Mutating a minibinder against a Streptomyces HEPN domain protein

The target is a SAV-6107-like HEPN domain-containing protein from Streptomyces, or possibly one domain of it: MTSSGSLAWWNEQLPPASRAVGTVQYALQQIDGLLDYVTGQRHIAPDVVANACVESFMVNVRLVADFLIKGHETKDLRAVDLLPGWESTGEAGERLAEWWDLASKHVMHMSRMRIPEELGAMQPLTETEFRQMAADCREVYQAFAAQYDTAP

The starting design is a minibinder of 67 residues: MSRLAREFLKEILEVIAEDDEESIEKLKKILLKMVEQVKKGELTSHALIELFNLIAKFIREYEERNR

This is the structural model for those sequences.
Amino acid sequence: MTSSGSLAWWNEQLPPASRAVGTVQYALQQIDGLLDYVTGQRHIAPDVVANACVESFMVNVRLVADFLIKGHETKDLRAVDLLPGWESTGEAGERLAEWWDLASKHVMHMSRMRIPEELGAMQPLTETEFRQMAADCREVYQAFAAQYDTAP
Amino acid sequence: MSRLAREFLKEILEVIAEDDEESIEKLKKILLKMVEQVKKGELTSHALIELFNLIAKFIREYEERNR
């Protein structure tokens, strides 16, 4: 979603469904924008900043996956709430469910609720995994958006 | 993009091109019309947010120019 400052009145006019879609679009933009950093294509000198990029990437992947693959939610609108009968299918959809689980475990680590007992308890993510996560989020979202744009 | 969405797009782009003292108020009116069409089911929420993004970009640029 856009900035809340100068655009406050404008954002207040948006229906809830439009706000939900806008939030997911922003998360997708963050995923795409972070990709070169989390894969090491662009170096980030301080480790704390590099780690923050991975954490932000994973949080946004979880947000997109929550929207696309989870069922009804009374507080947060999901894809199935906006488009009844929506299902995330195919290989990208199946992987997105696995990415949700992986991102959720990563969020647990960030919260420090469970600290790995030994070095390497949480394996480093590979460049291939980051790229696949971004591709799957985009592919499943595009399938949803295409159907949603043609619905009455 | 539906025909209605394309009509709104054209209207938004014309107001942006005018870029005068009335442009902000005209864009507010357009946004409210689009919201009503979403409520009527004539415009999708996705189309609305796509068109809104154009308006938001203009508002940010307008405010930056007029500081």
């Amino acid at each position: 979603m856009t900035s809340s400052g100068s655009l406050a009145w404008w954002n207040e006019q948006l229906p809830p469904a439009s706000r939900a879609v806008g939030t997911v679009q922003y998360a997708l933009q963050q995923i795409d924008g972070l990709l070169d950093y989390v894969t090491g294509q662009r170096h980030i000198a301080p480790d704390v900043v590099a780690n923050a990029c991975v954490e932000s990437f994973m949080v946004n992947v979880r947000l997109v996956a929550d929207f696309l693959i989870k069922g009804h939610e009374t507080k947060d609108l999901r894809a199935v709430d906006l488009l009844p009968g929506w299902e995330s299918t195919g290989e990208a959809g199946e992987r997105l469910a696995e990415w949700w689980d992986l991102a959720s475990k990563h969020v647990m680590h960030m919260s420090r609720m469970r600290i790995p007992e030994e070095l390497g308890a949480m394996q480093p993510l590979t460049e291939t995994e980051f790229r696949q996560m971004a591709a799957d989020c985009r592919e499943v979202y595009q399938a949803f958006a295409a159907q949603y744009d043609t619905a009455p | 993009m539906s025909r209605l969405a394309r009509e709104f797009l054209k209207e938004i782009l014309e107001v942006i091109a005018e870029d005068d003292e009335e442009s902000i108020e005209k864009l507010k009116k357009i946004l409210l019309k689009m919201v009503e069409q979403v409520k009527k089911g004539e415009l999708t929420s996705h189309a609305l947010i796509e068109l809104f993004n154009l308006i938001a970009k203009f508002i940010r640029e307008y405010e930056e120019r007029n500081r």

The site begins with a largely hydrophobic stretch of the target: L7, W9, W10, Q13, L14 and P15. The binder covers it with nonpolar side chains from its second and third helices, with L27, L31, F52, I55 and I59 gathered around target W10. Next door, binder S45, H46 and I49, at the start of helix 3, meet a helical surface that includes target S18, G22, Q25, Y148 and D149.

All structures and outcomes here are computed, and none has been measured. Each design is made from the best one so far, called the reference, and compared with it. Mutations are always in the binder.

Q: Would you expect E63→N to destabilise the binder–target complex?

A: No, predicted stability stays about the same. Binder E63, near the end of helix 3, lies against target S6 and hydrogen bonds to it. The shorter asparagine gives up the packing but keeps the bond, which suggests that a charge is unnecessary here. Elsewhere, binder V35 picks up target Q13, and binder T44 picks up target Y148 and D149. The starting design remains the reference.

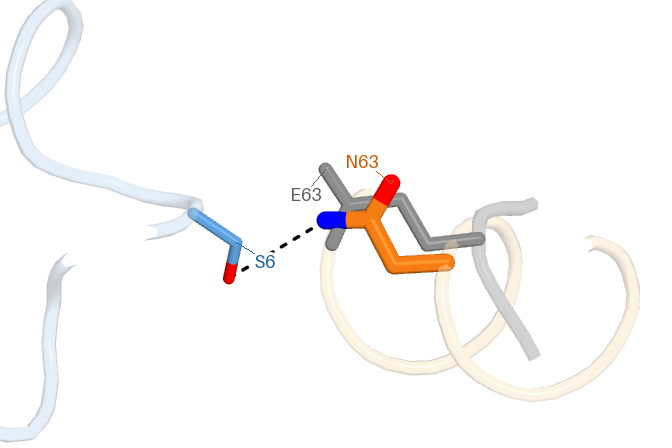
E63→N beside target S6, with the old side chain in gray, the new one in orange and target residues in blue. These views use one predicted model apiece and draw its polar contacts as dashes; the text follows the consensus of the predictions, so the two can differ.

Q: Is I59→L affinity-enhancing, affinity-reducing or neutral?

A: Neutral, by prediction. From helix 3, the isoleucine touches target L7 and W10, while leucine reaches only W10. Binder R60 also loses target L7, and binder E63 gains target T2. Trading one branched hydrocarbon for another seems tolerable here, but the mutation is not adopted.

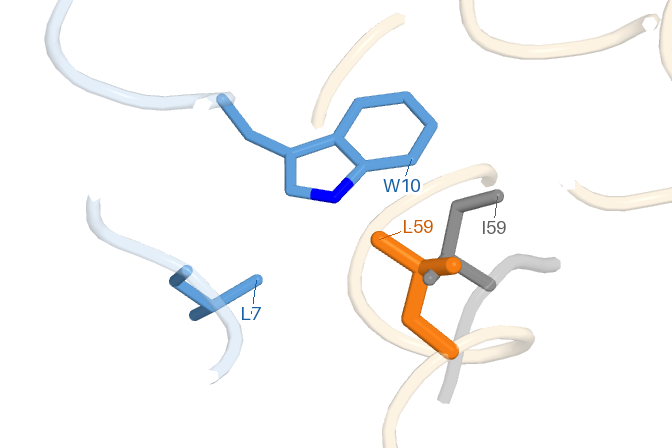
I59→L with target L7 and W10.

Q: L27→D with E63→L: keep or toss, binding-wise?

A: Toss; predicted binding is far worse. In the reference, L27 on helix 2 rests on target W10, and E63 bonds to target S6. The variant cannot be placed reliably on the target, so its contacts are unknown. A carboxylate is probably a poor neighbour for the tryptophan ring, and a leucine side chain cannot hydrogen bond to serine, so either mutation could contribute.

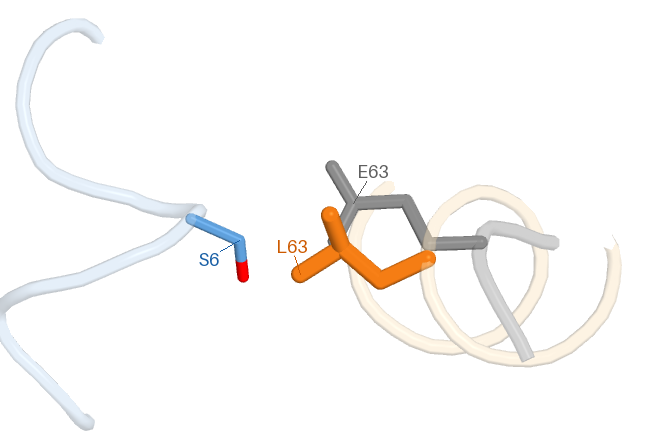
E63→L near target S6, with the variant laid onto the reference's pose.

Q: Would L48→A with N53→R make a stronger or a weaker candidate for binding?

A: Weaker, the prediction says, so the reference stands. Both positions are on helix 3, where L48 covers target L14 and P15 and N53 has no consistent partner. No dependable binding arrangement emerges for the variant. Alanine may leave that hydrophobic patch underfilled, though its effect cannot be separated from that of the arginine.

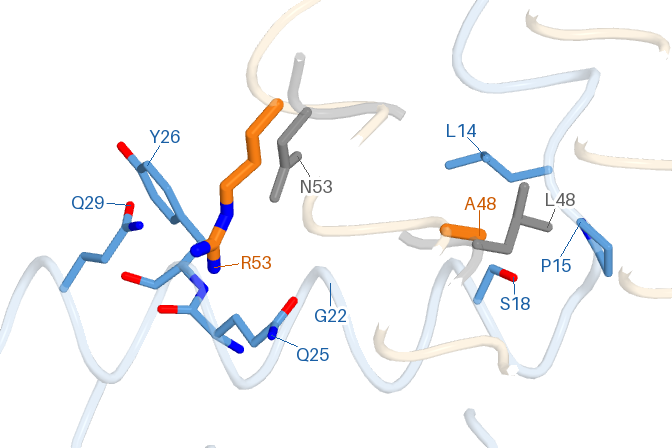
L48→A and N53→R, with target residues including L14, P15 and Q25.

Q: Is complex formation favoured or disfavoured by V35→S with V38→F?

A: Disfavoured in the model, and both are dropped. These helix 2 valines face target P15, with V35 packed against it and V38 just grazing it. Where the variant sits is uncertain. Serine offers the proline ring less nonpolar surface, while phenylalanine may need more room than is available.

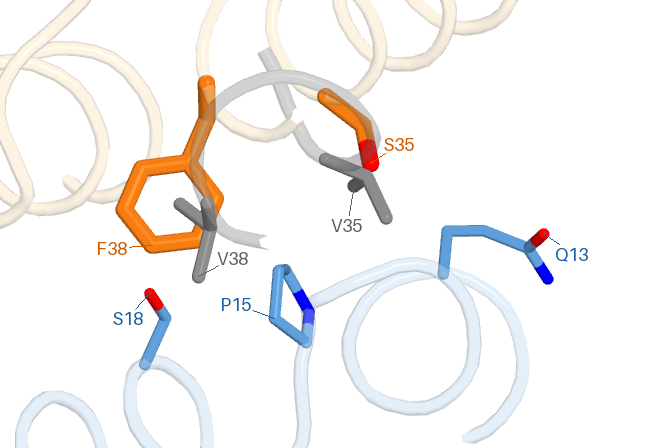
V35→S and V38→F with target Q13, P15 and S18.

Q: Would you expect G41→V with A47→R to destabilise the complex?

A: Yes, the complex is predicted to be much less stable, and neither is kept. Binder G41, in a loop, and A47, on helix 3, make no lasting contact with the target, and the variant has no trustworthy pose, so contacts do not explain the result. One possibility is that the turn between the helices needs glycine's backbone freedom; another is that arginine disturbs the binder's own packing.

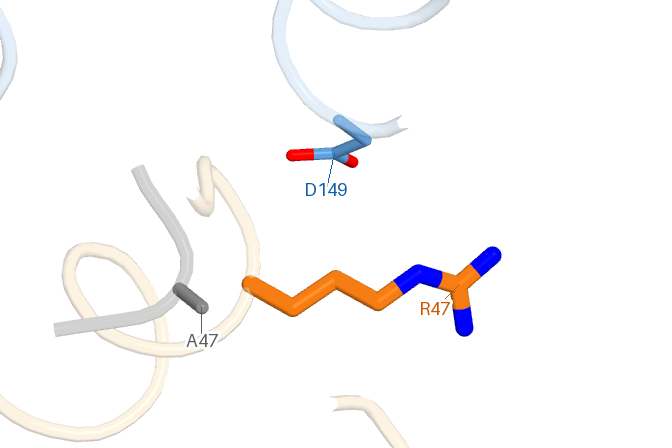
A47→R with target D149.

Q: How would you classify L48→R: affinity-enhancing, affinity-reducing or neutral?

A: Strongly affinity-reducing, as computed, so leucine stays. Binder L48 lies against target L14 and P15, and with arginine there the model finds no convincing fit. The likely trouble is a long, charged side chain pressed against a nonpolar patch that cannot make up for its lost water.

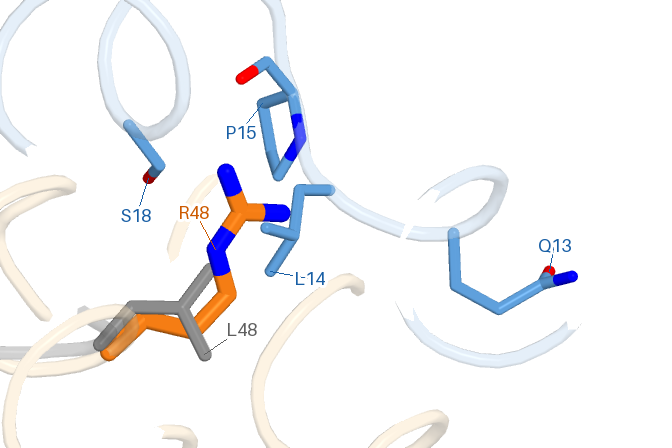
L48→R laid onto the reference's pose, with target Q13, L14, P15 and S18.

Q: For binding, should we keep or toss L27→F with I49→T?

A: Toss; modelled binding worsens. Binder L27 touches target W10, and binder I49 lies over target G22, where the absence of a side chain leaves room on the helix surface. The variant's contacts cannot be read with confidence. Threonine may cover that spot too thinly, or phenylalanine may fit awkwardly beside the tryptophan.

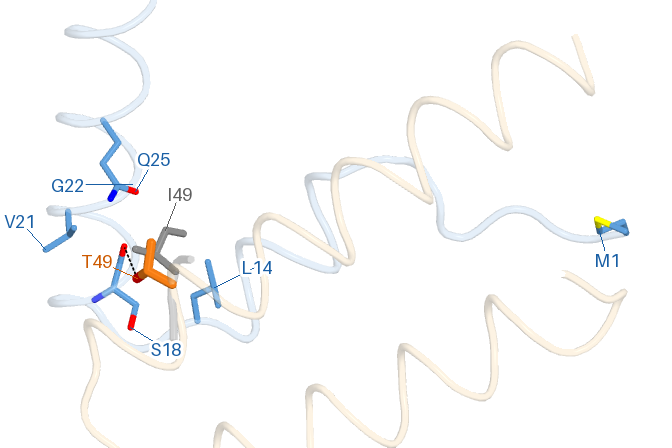
I49→T with target residues including S18, V21, G22 and Q25.

Q: Does S45→G with I49→Y give a stronger or a weaker candidate?

A: Stronger, according to the prediction, and this design becomes the reference. Where isoleucine touched only target G22, tyrosine stretches along target S18, V21, G22 and Q25. Glycine gives up the serine's packing on target A17, S18 and Y148, but its backbone hydrogen bonds to S18 and Y148.

The neighbours adjust too: binder T44 gains target Y148, binder H46 gains target V21, and binder L48 loses target L14. A broad ring covering the target helix and a tiny residue allowing close approach could both help, but they arrive together and neither can take sole credit.

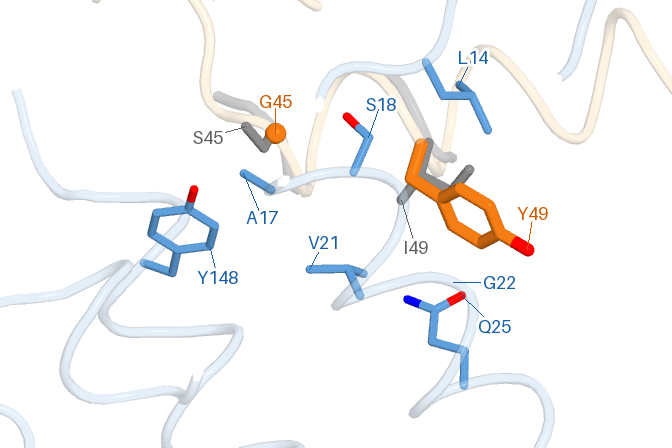
I49→Y and S45→G with target residues including S18, V21, G22, Q25 and Y148.

Q: Does H46→Y favour or disfavour complex formation?

A: It is predicted to favour it, and Y46 joins the reference. Near the start of helix 3, the histidine sits against target V21, A145, Y148 and D149 and hydrogen bonds to Q25 and D149. Tyrosine keeps the same packing partners and makes neither bond. Its larger ring presumably fills this partly hydrophobic spot well enough to outweigh hydrogen bonds that water could also supply.

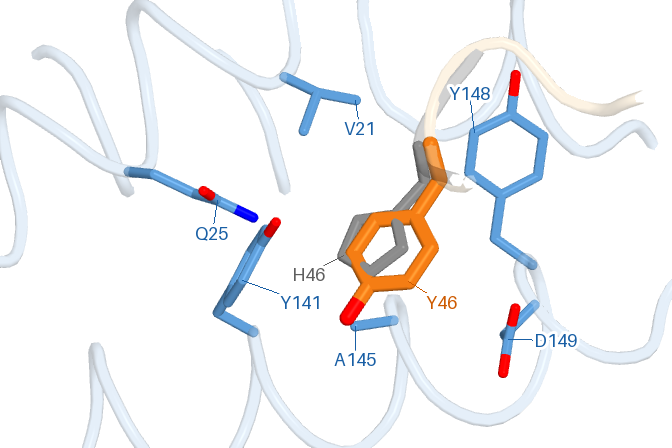
H46→Y with target V21, Q25, Y141, A145, Y148 and D149.

Q: Should we expect L31→V with I55→V to destabilise the complex?

A: Yes, the computed loss is large, and both are discarded. Binder L31 on helix 2 meets target W10 and Q13, while I55 meets the same tryptophan from helix 3. With valines at both positions, no clear docking arrangement remains. The side chains are still hydrophobic, but shortening them together probably leaves a gap around the ring or within the binder.

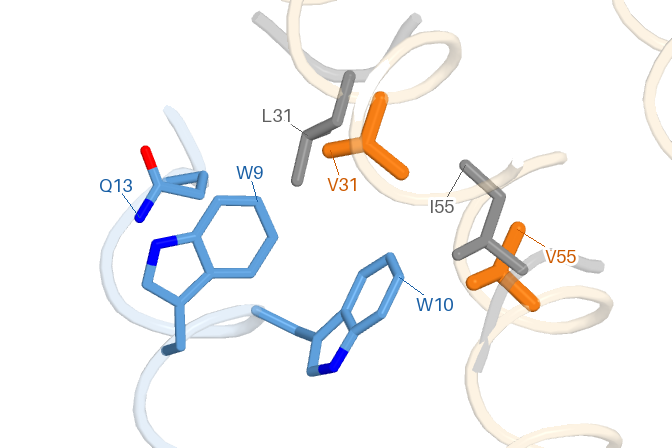
L31→V and I55→V with target W9, W10 and Q13.

Q: Is L31→F with E63→N affinity-enhancing, affinity-reducing or neutral?

A: Affinity-enhancing in the prediction, and both are carried into the reference. Phenylalanine keeps the leucine's contacts with target W10 and Q13 and adds W9 and L14. Binder N63 only brushes target S6, without the glutamate's hydrogen bond, and binder L27 no longer touches target W10. Since E63→N alone was neutral in the starting design, the wider aromatic packing is the likelier source of the gain, though L31→F is not tested by itself.

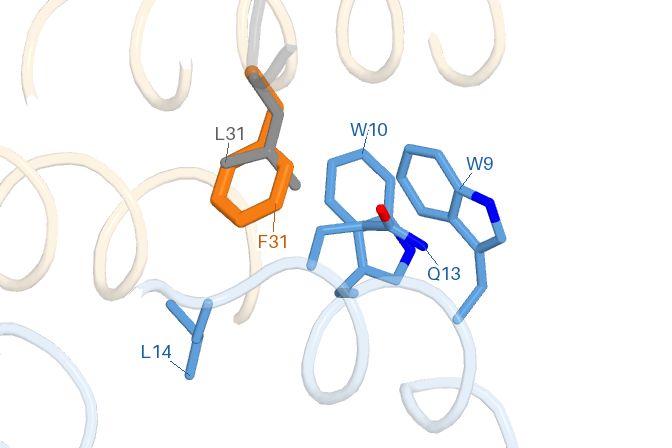
L31→F with target W9, W10, Q13 and L14.

Q: E36→K with N53→K: keep or toss?

A: Either would do, as predicted binding is about the same, and the reference stays as it is. Position 36 on helix 2 has no steady target contact with either charge. At 53, lysine forms a hydrogen bond to target Q25, which asparagine scarcely reached. That bond may do little more than repay the cost of displacing water and pinning down a flexible side chain.

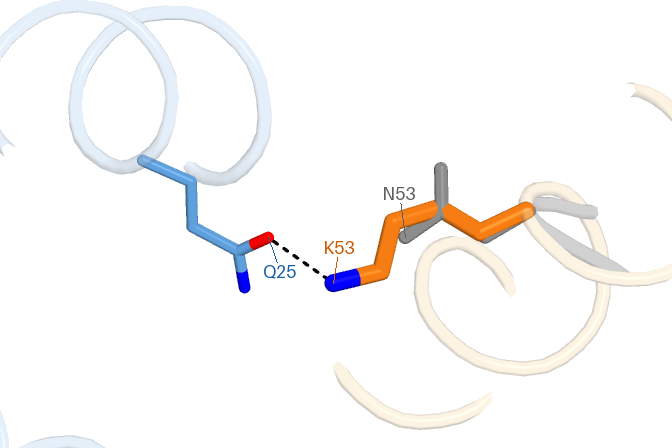
N53→K with target Q25.

Q: Would F31→W be a stronger or a weaker candidate for binding?

A: Much weaker, by prediction, so F31 stays. The phenylalanine nestles among target W9, W10, Q13 and L14, whereas the tryptophan variant cannot be positioned with any certainty. The space appears to accept leucine or a single ring, with the fused rings of tryptophan too bulky or poorly shaped for it.

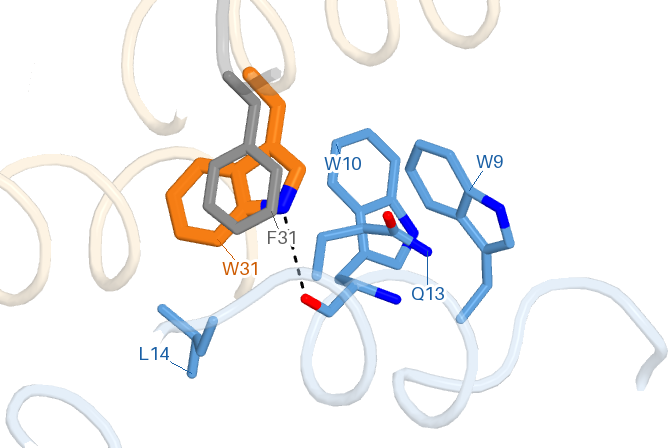
F31→W with target W9, W10, Q13 and L14.

Q: Is complex formation favoured or disfavoured by T44→S with I55→M?

A: Neither; it is essentially unaffected in the model, and the reference is unchanged. In the loop before helix 3, serine touches target Y148 as threonine did. Methionine likewise takes over the contact with target W10, although binder L32 slips off target Q13. A flexible hydrophobic side chain with enough reach seems able to stand in for isoleucine here.

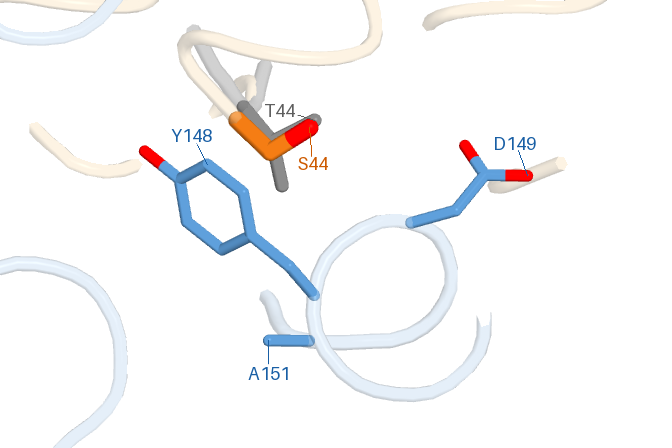
T44→S with target Y148, D149 and A151.

Q: Would you expect I59→V to destabilise the complex?

A: No, computed stability is much the same. Valine is a carbon shorter than isoleucine but still reaches target L7 and W10, so this hydrophobic contact appears to have some slack. With no clear gain, the reference keeps I59.

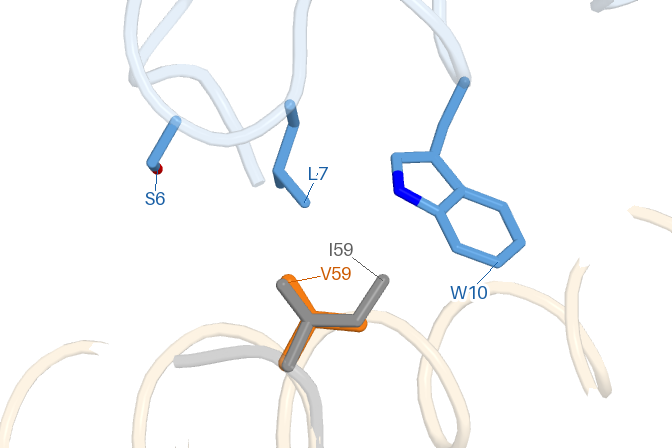
I59→V with target S6, L7 and W10.

Q: Would you class L32→M with Y49→T as affinity-enhancing, affinity-reducing or neutral?

A: Affinity-reducing, as modelled, and the pair is set aside. On helix 2, methionine preserves the leucine's contacts with target W9 and Q13. Threonine still touches target V21 and hydrogen bonds to the backbone of S18, but loses the tyrosine's packing on S18, G22 and Q25. Binder L48 regains target L14, and binder N53 bonds to target Q25. The missing ring is the more plausible cause of the decline, though methionine cannot be ruled out.

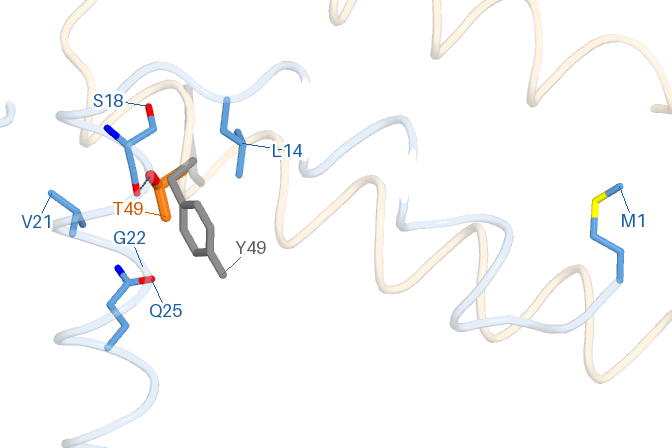
Y49→T with target residues including S18, V21, G22 and Q25.

Q: G45→L with F52→Y: keep or toss, as far as binding goes?

A: Toss; expected binding falls sharply. In the reference, the backbone of G45 bonds to target S18 and Y148, and F52, further along helix 3, covers target W10 and L14. The variant yields no reliable picture of the complex. Leucine could obstruct the backbone's close approach, and tyrosine could push a hydroxyl into nonpolar surroundings. Either or both may be responsible.

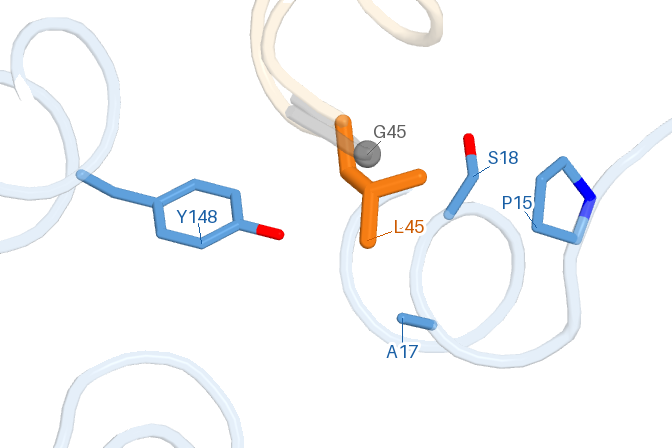
G45→L with target P15, A17, S18 and Y148.

Q: Would T44→S with I59→V make a stronger or a weaker candidate?

A: Weaker in the prediction, so neither is adopted. Binder V59 retains target L7 and W10, while S44 touches target P152 in place of Y148. That small shift does not clearly explain the loss. Each mutation has already appeared in a neutral design, so perhaps two minor trims add up to a real cost.

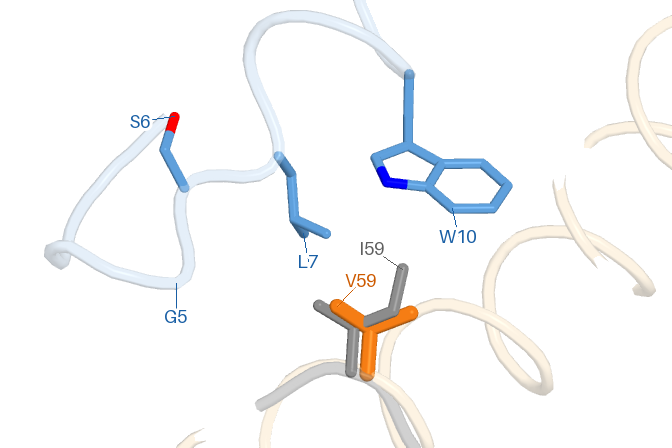
I59→V with target G5, S6, L7 and W10.

The best design overall carries L31→F, S45→G, H46→Y, I49→Y and E63→N. It is predicted to bind far better than the start, with a confidently modelled interface.

Its sequence is: MSRLAREFLKEILEVIAEDDEESIEKLKKIFLKMVEQVKKGELTGYALYELFNLIAKFIREYNERNR

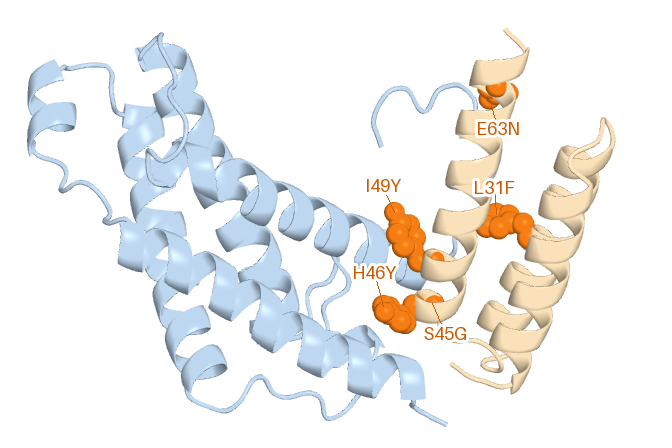
The final complex, with the target in pale blue, the binder in pale orange and side chains that differ from the start as orange spheres.

So what does this target want from a binder? Around target W9, W10, L14 and P15, the predictions favour hydrophobic side chains of well-matched size: phenylalanine at binder position 31, supported by L32, V35, L48, F52 and isoleucine or methionine at 55. On the helical surface from target S18 to Q25 and across to Y148, they favour tyrosines at binder positions 46 and 49, together with a glycine at 45 whose backbone makes the hydrogen bonds. Binder position 59 accepts leucine or valine as a lone change, and side-chain hydrogen bonds from 53 and 63 seem to count for little.

The predictions argue most directly against arginine at binder position 48 and tryptophan at 31. Paired mutations also suggest avoiding a charge at 27, shorter side chains at both 31 and 55, threonine at 49, and bulk at 45 combined with a hydroxyl at 52. Finally, changes with no target contact, such as those at 41 and 47, can still carry a predicted cost, as can combinations of mutations that look harmless in other designs.